# Mutating a minibinder against holo-[acyl-carrier protein] synthase

The binder covered a long β-strand and the neighboring helices of holo-[acyl-carrier protein] synthase from Actinophytocola oryzae. This surface offered backbone groups for strand pairing, with nonpolar side chains in the middle and charged ones toward the ends.

Target sequence: MDLMSVSRFAKVAAHKRYRTVVFTAAELAEADTMAEPRYTERLAGRFCAKEAVAKALGRGFGQGLSWRDIEVTSDRWGAPTVALHRGARRVADESGVRSVELSVTHQSDLVVCVATALTEERS

Starting binder, 67 residues: MVLTFRFSRSTPPEEIASRVLEALRENGFDDADVDAPRSNGIPMVAVVIRQRESKRRSVELRIYLEN

Predicted structure:
């Protein structure tokens, strides 16, 4: 594992256009409350979380699913919560997914995301 | 439930993913998948579990990278 990978993400995330394409205003506002290295780690975690959620929905980005359609913010206890908007909500409905629960953990430069898709009771 | 894993820091994310999937399957999470993408250069382990809401089971993964 190379710590340079997180540094390279920081370099890309410093570009405003990149941040606004990938992250919602709420996600950026939350990260803005943090100093480095936590700022970069939070955004990296949110980026990886969006990929895990997309996988849980069975879709890749660009297939009716945009990065900002999956919003990951913290509840009052600091746990990540997932909101599915626009294309992400439509994809979830088509896939029979009622909601997605999420856990994000950092270990050194590794991000571990657990996305649990809770499916409808009726098949 | 809690599943705890310890790996050396040099363990590839792909091997971590494989071990996590094996443990999930052994513990009855039959509709689970794990992947180790390089998300914009960030090493990642993505765990996906599908469950009916009425049969939901919590699982927490604790992964420690050591030495």

All structures and mutation effects were computed predictions, not measurements.

In the starting design, which served as the first lead, the binder's third strand paired with the target from Val111 to Thr119. Its fourth strand lay against target Leu110, Val112 and Val114.

## 1. T11M

T11M was equivalent to the current lead in predicted binding. Neither threonine nor methionine made steady contact with the target from this binder loop, so the added nonpolar surface apparently had nothing to bury against. The mutation was not kept.

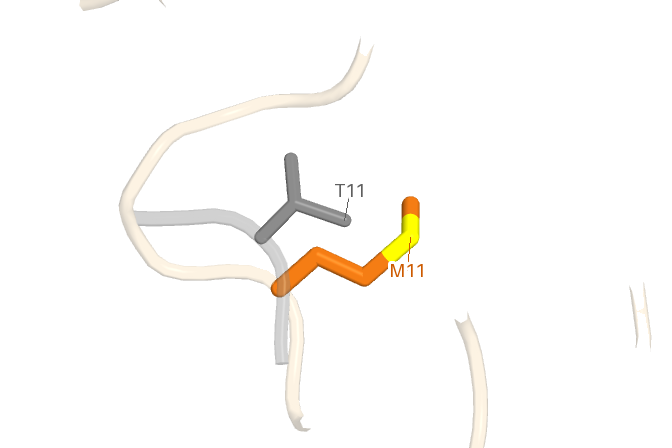
Close-up of T11M, with the old side chain gray and the new one orange; target residues, blue in these close-ups, are too distant to appear here. Throughout, dashed lines are the polar contacts of just the one model drawn; the text counts only contacts that most of the models share.

## 2. M44K/E53L

The M44K/E53L candidate was predicted to engage the target far less strongly than the current lead, and was dropped. No reliable binding arrangement emerged. In the lead, binder Met44 on the third strand sat against target Cys48, Ala52 and Cys113, a nonpolar patch where a lysine charge could be costly. Binder Glu53, in the following loop, formed a salt bridge with target Arg98 and a backbone hydrogen bond with Thr119. This pair alone could not show which mutation was responsible.

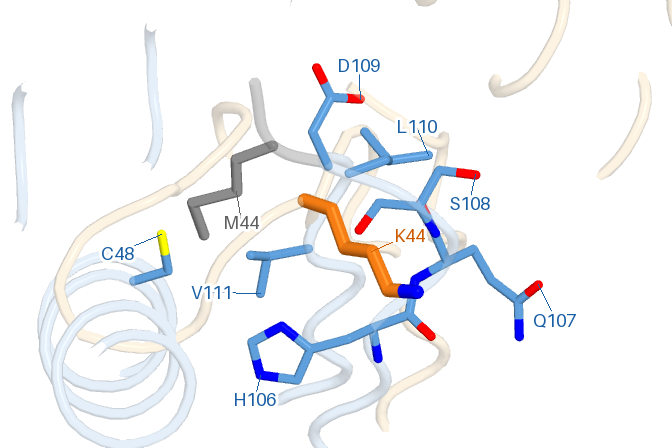
M44K overlaid on the earlier design's pose, with target Cys48 and His106 through Val111.

## 3. R50K/E53G

R50K/E53G was predicted to hurt binding and was discarded. On the third strand, binder Arg50 had hydrogen-bonded to the backbone of target Ala56, whereas the shorter lysine only grazed Ala56 and Ala117. Binder Gly53 kept the backbone bond to target Thr119 but lost the Arg98 salt bridge. Either loss, or glycine's added flexibility, could have contributed.

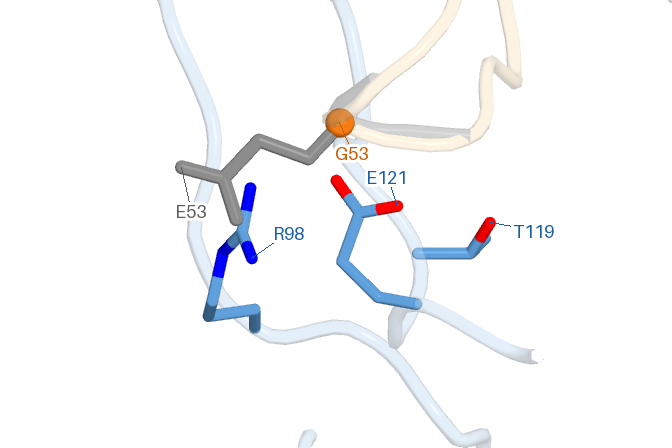
E53G beside target Arg98, Thr119 and Glu121.

## 4. E53R

Against the current lead, E53R was about even in modelled binding and was not adopted. Binder Arg53 retained the backbone bond to target Thr119 and rested against Arg98 and Leu118. The charge reversal removed both the salt bridge to target Arg98 and a like-charge approach to Glu121, suggesting that the salt bridge was dispensable or that the changes offset each other.

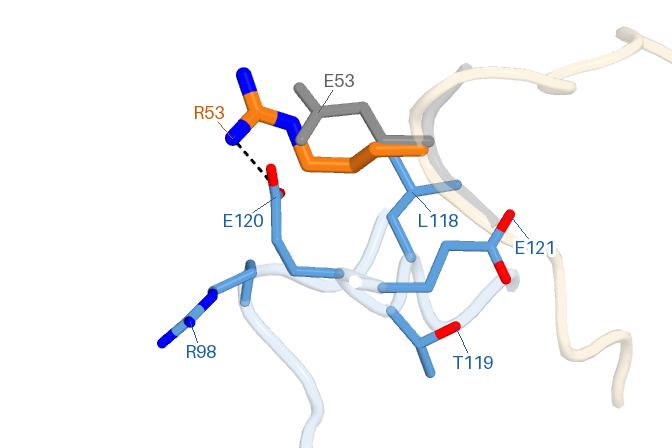
E53R with target Arg98 and Leu118 through Glu121.

## 5. E53L

The E53L candidate was predicted to bind far less strongly than the current lead, again without a dependable pose, and was rejected. This mutation therefore sufficed to produce a drop like that of M44K/E53L, leaving the effect of M44K unknown. Arginine had been tolerated without the salt bridge to target Arg98, so losing that contact did not explain the result.

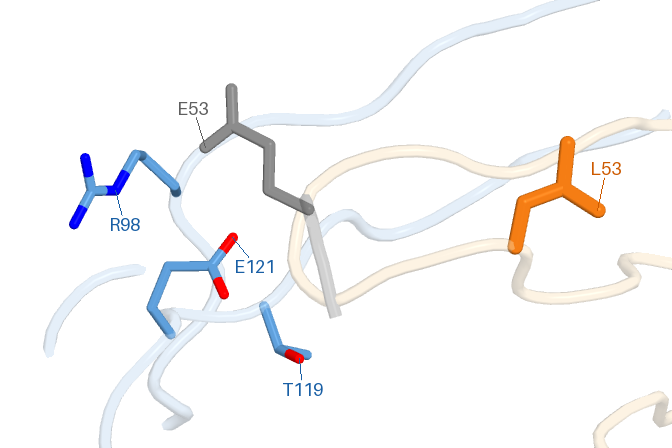
E53L overlaid on the earlier design's pose, near target Arg98, Thr119 and Glu121.

## 6. R52Y

R52Y made little difference to predicted binding and was not kept. Binder Arg52, at the end of the third strand, had only brushed the target, while tyrosine lay against target Thr119, Glu120 and Glu121. Binder Lys55 gained a salt bridge to target Glu121, but binder Ser39 lost its hydrogen bond to target Glu51 and Met44 lost contact with target Cys113. Gains and losses may have balanced.

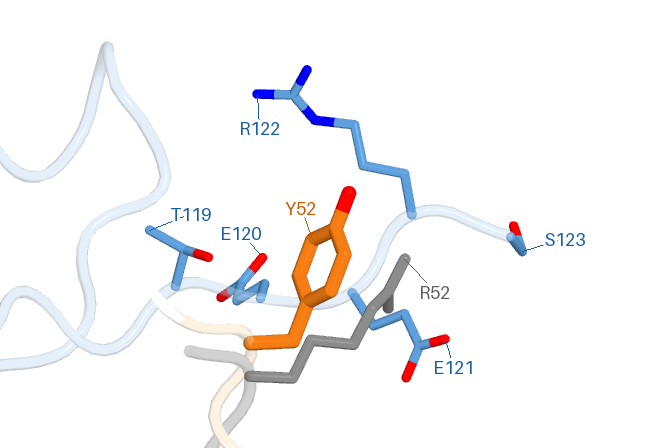
R52Y beside target Thr119 through Ser123.

## 7. P37G/S58H

P37G/S58H was stronger than the current lead in predicted binding and replaced it. Binder Pro37, on the second strand, had made no steady target contact, and glycine only skimmed target Val6. Position 58, on the fourth strand, had no steady contact before or after.

Elsewhere, binder Ser39 gained packing on target Phe9 and Met44 on target Ala44, while binder Asp35 lost its salt bridge to target Lys55. Removing proline's backbone constraint may have let this region settle differently, but neither mutation was tested alone.

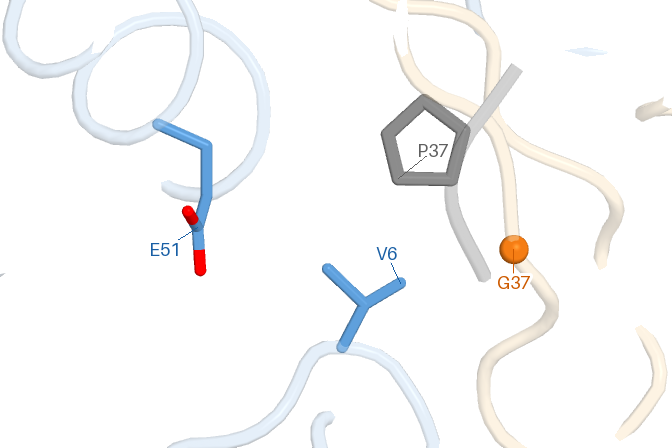
P37G near target Val6 and Glu51.

## 8. E53I

The E53I candidate was predicted to engage the target about as strongly as the current lead and was not retained. In this lead, binder Glu53 made only its backbone bond to target Thr119. Isoleucine preserved that bond and added contact with target Arg98 and Leu118. A nonpolar side chain was thus acceptable here, and the earlier leucine result, obtained on a different lead, remained unexplained.

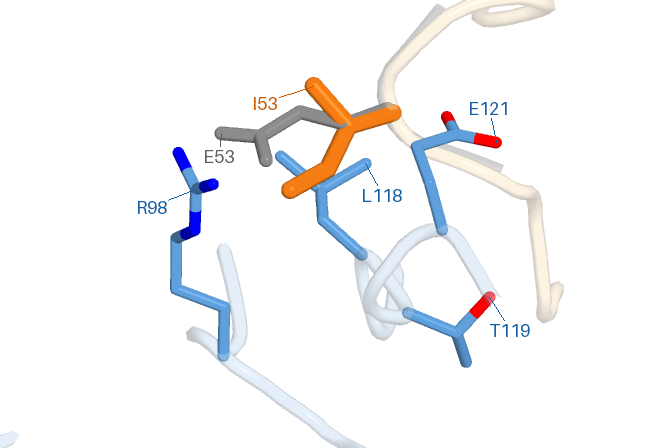
E53I with target Arg98, Leu118, Thr119 and Glu121.

## 9. A46G

A46G left predicted binding essentially unchanged, and the lead stood. The methyl group of binder Ala46, in the middle of the third strand, had rested on target Ala52; glycine made only a marginal contact with target Cys113. That small patch of packing appeared to contribute little.

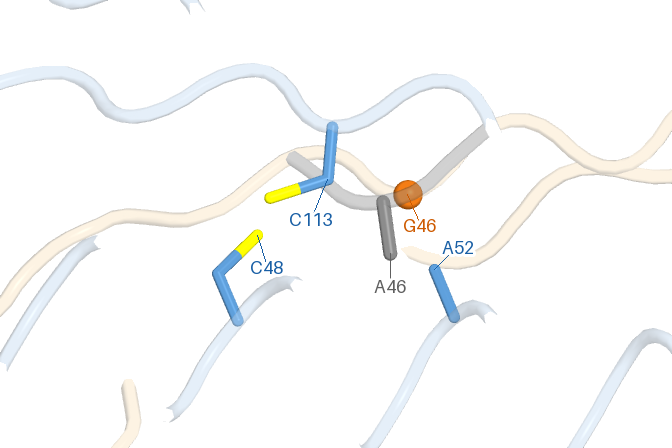
A46G among target Cys48, Ala52 and Cys113.

## 10. V47L

Compared with the current lead, V47L was weaker in modelled binding and was discarded. Like valine, binder Leu47 formed backbone hydrogen bonds with target Cys113 and Ala115 and contacted Val114. However, binder Leu61 lost its own contact with target Val114, although the fourth strand gained contacts with target Gln107. The larger leucine may have displaced its neighbor, and it also favors β-strands less than valine does.

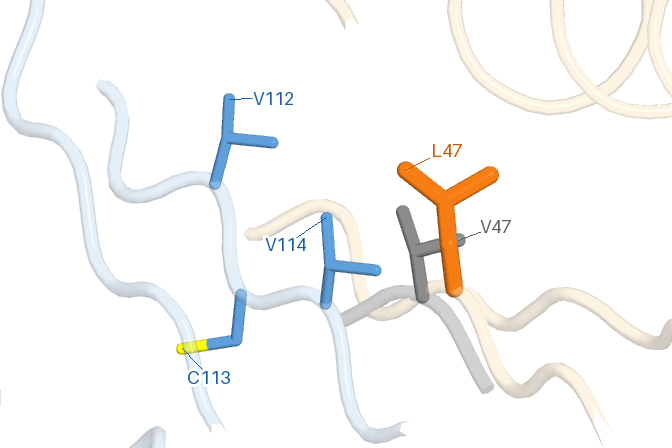
V47L opposite target Val112, Cys113 and Val114.

## 11. E53Q

The E53Q candidate was expected to bind about as strongly as the current lead and was not carried forward. Glutamine removed the charge while preserving the size of binder Glu53 and its backbone bond to target Thr119, further suggesting that this position did not need an acid.

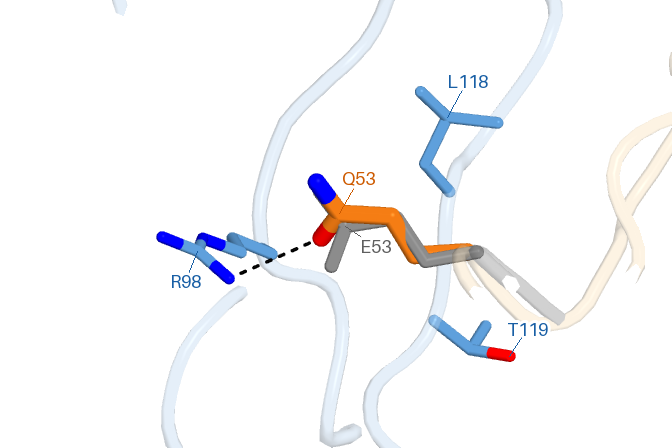
E53Q near target Arg98, Leu118 and Thr119.

## 12. L65S

L65S had no clear effect on predicted binding and was set aside. Binder Leu65, on the fourth strand, had leaned on target Leu110, whereas the small, polar serine only grazed target Gln107 and Ser108. This peripheral nonpolar contact seemed dispensable.

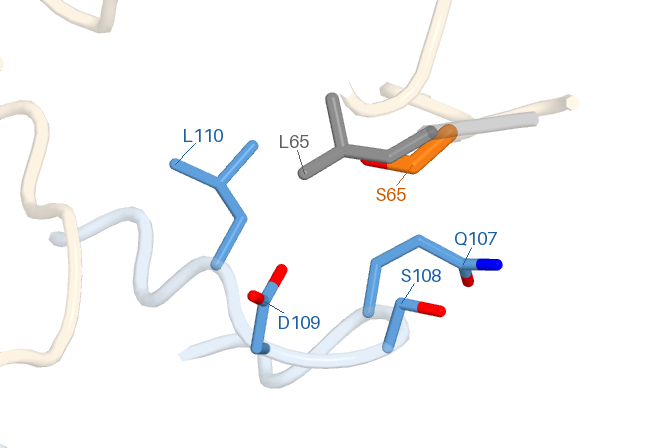
L65S beside target Gln107 through Leu110.

## 13. I16H/L65K

I16H/L65K was far weaker than the current lead in predicted binding and was dropped. Binder Ile16, in the first helix, had lightly touched target Leu110; histidine made no steady contact. Binder Lys65 lay against target Ser108 instead of Leu110. Because serine had been tolerated at 65, losing that leucine contact was an unlikely sole cause. Histidine may have disturbed the helix's packing within the binder, or lysine may have fitted poorly, but the two were not separated.

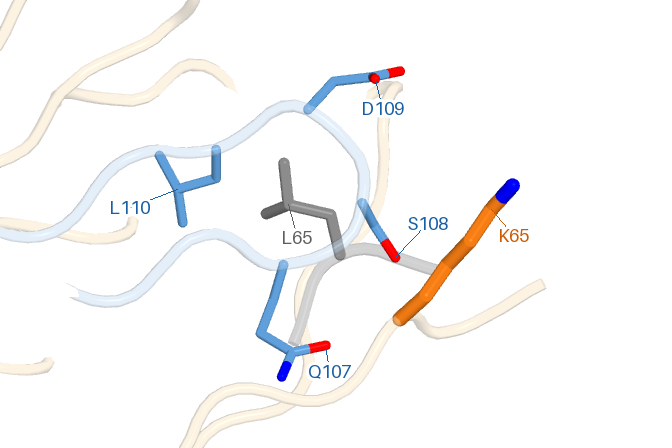
L65K with target Gln107 through Leu110.

## 14. P43L

The P43L candidate was predicted to engage the target more strongly than the current lead and became the new lead. Binder Pro43, near the start of the third strand, had contacted target Asp109 and Leu110 and made a backbone hydrogen bond with Val111. Leucine kept the Leu110 and Val111 interactions and added a backbone bond with Asp109. Proline lacks an amide hydrogen, so replacing it plausibly allowed the strand pairing to extend.

Binder Arg9 also traded a hydrogen bond to target Ser108 for a salt bridge with Asp109, and binder Ile42 gained packing on target Thr40 and Ala44.

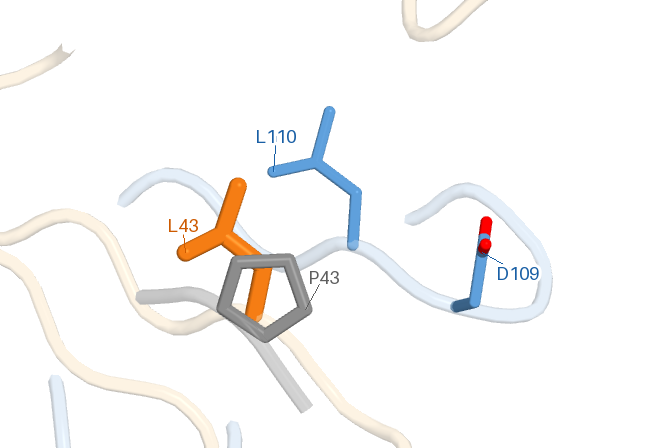
P43L against target Asp109 and Leu110.

## 15. S39D

S39D was predicted neither to help nor to hurt binding appreciably, and was not kept. Binder Ser39, on the second strand, had touched target Phe9 and hydrogen-bonded to the backbone of Val6. Aspartate kept the Phe9 contact, formed a salt bridge with target Arg8 and bonded instead to the backbone of Phe9 and Ala10. Binder Ile42 meanwhile lost contact with target Thr40 and Glu41, which may have offset the new polar interactions.

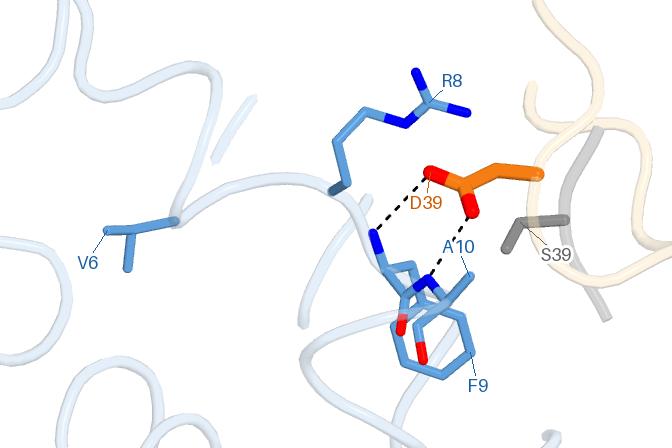
S39D with target Val6, Arg8, Phe9 and Ala10.

## 16. V48F/R50F

Relative to the current lead, V48F/R50F was far weaker in predicted binding and was rejected. On the third strand, binder Val48 had fitted against target Ala52, Lys55 and Ala56; phenylalanine lost the Ala52 contact. Binder Phe50 lay against target Ala117 and Thr119, where arginine had only brushed Ala56 and Ala117. Binder Asp35 also came close to the like-charged target Glu51. The rings may have crowded the space between the target's helix and strand, though their individual effects were unresolved.

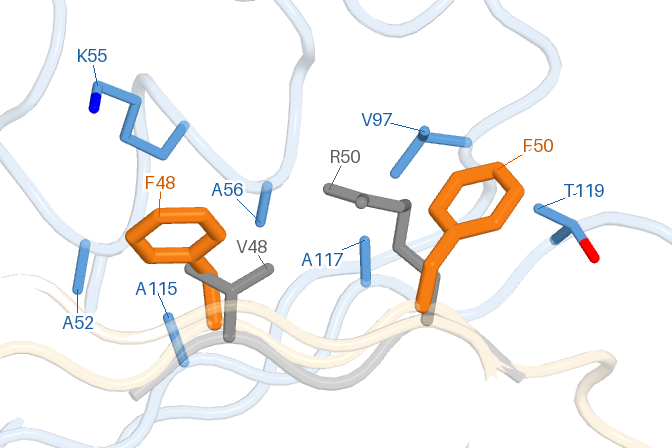
V48F/R50F with nearby target residues, including Ala52, Lys55, Ala56, Ala117 and Thr119.

## What the target favored

The best design was the P43L candidate, carrying P37G/P43L/S58H. Its predicted binding was far stronger than the starting design's, and its interface was modelled with confidence.

Final binder: MVLTFRFSRSTPPEEIASRVLEALRENGFDDADVDAGRSNGILMVAVVIRQRESKRRHVELRIYLEN

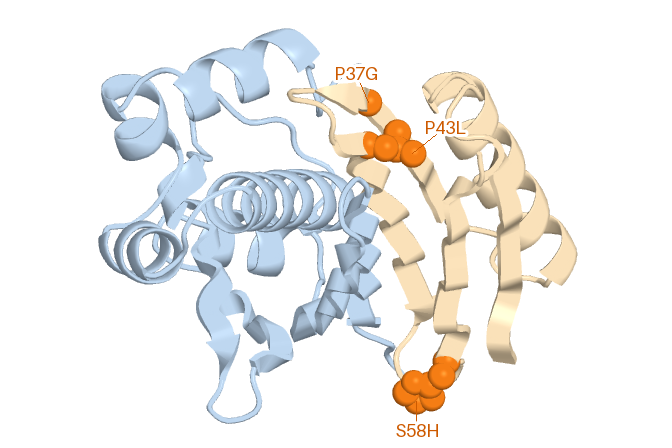
The final complex, with the target pale blue, the binder pale orange and the side chains that differ from the start as orange spheres.

The predictions favored continuous backbone pairing with target Asp109 through Thr119, carried by binder positions 43, 45, 47, 49, 51 and 53. Leucine outperformed proline at 43, probably by supplying a backbone donor, and valine outperformed leucine at 47. Gly37 and His58 were favored as a pair.

Nonpolar side chains flanked this pairing. Binder Ile42, Met44 and Val48 faced the target's helices, while Val45, Ile49, Leu61 and Ile63 covered the target strand from Leu110 to Thr116. Salt bridges lay at the ends, from binder Arg9 to target Asp109 and from binder Arg56 to target Glu101. Most of these side chains were never varied, so their roles were inferred from contacts.

Binder positions 11, 39, 46, 52 and 65 each tolerated a substitution without predicted gain, and 53 accepted arginine, isoleucine and glutamine. The predictions argued against leucine at 47 or 53 and against the combinations R50K/E53G, I16H/L65K and V48F/R50F. Overall, they favored moderately sized nonpolar residues along a well-paired strand, while extra side-chain contacts at the margins brought no clear benefit.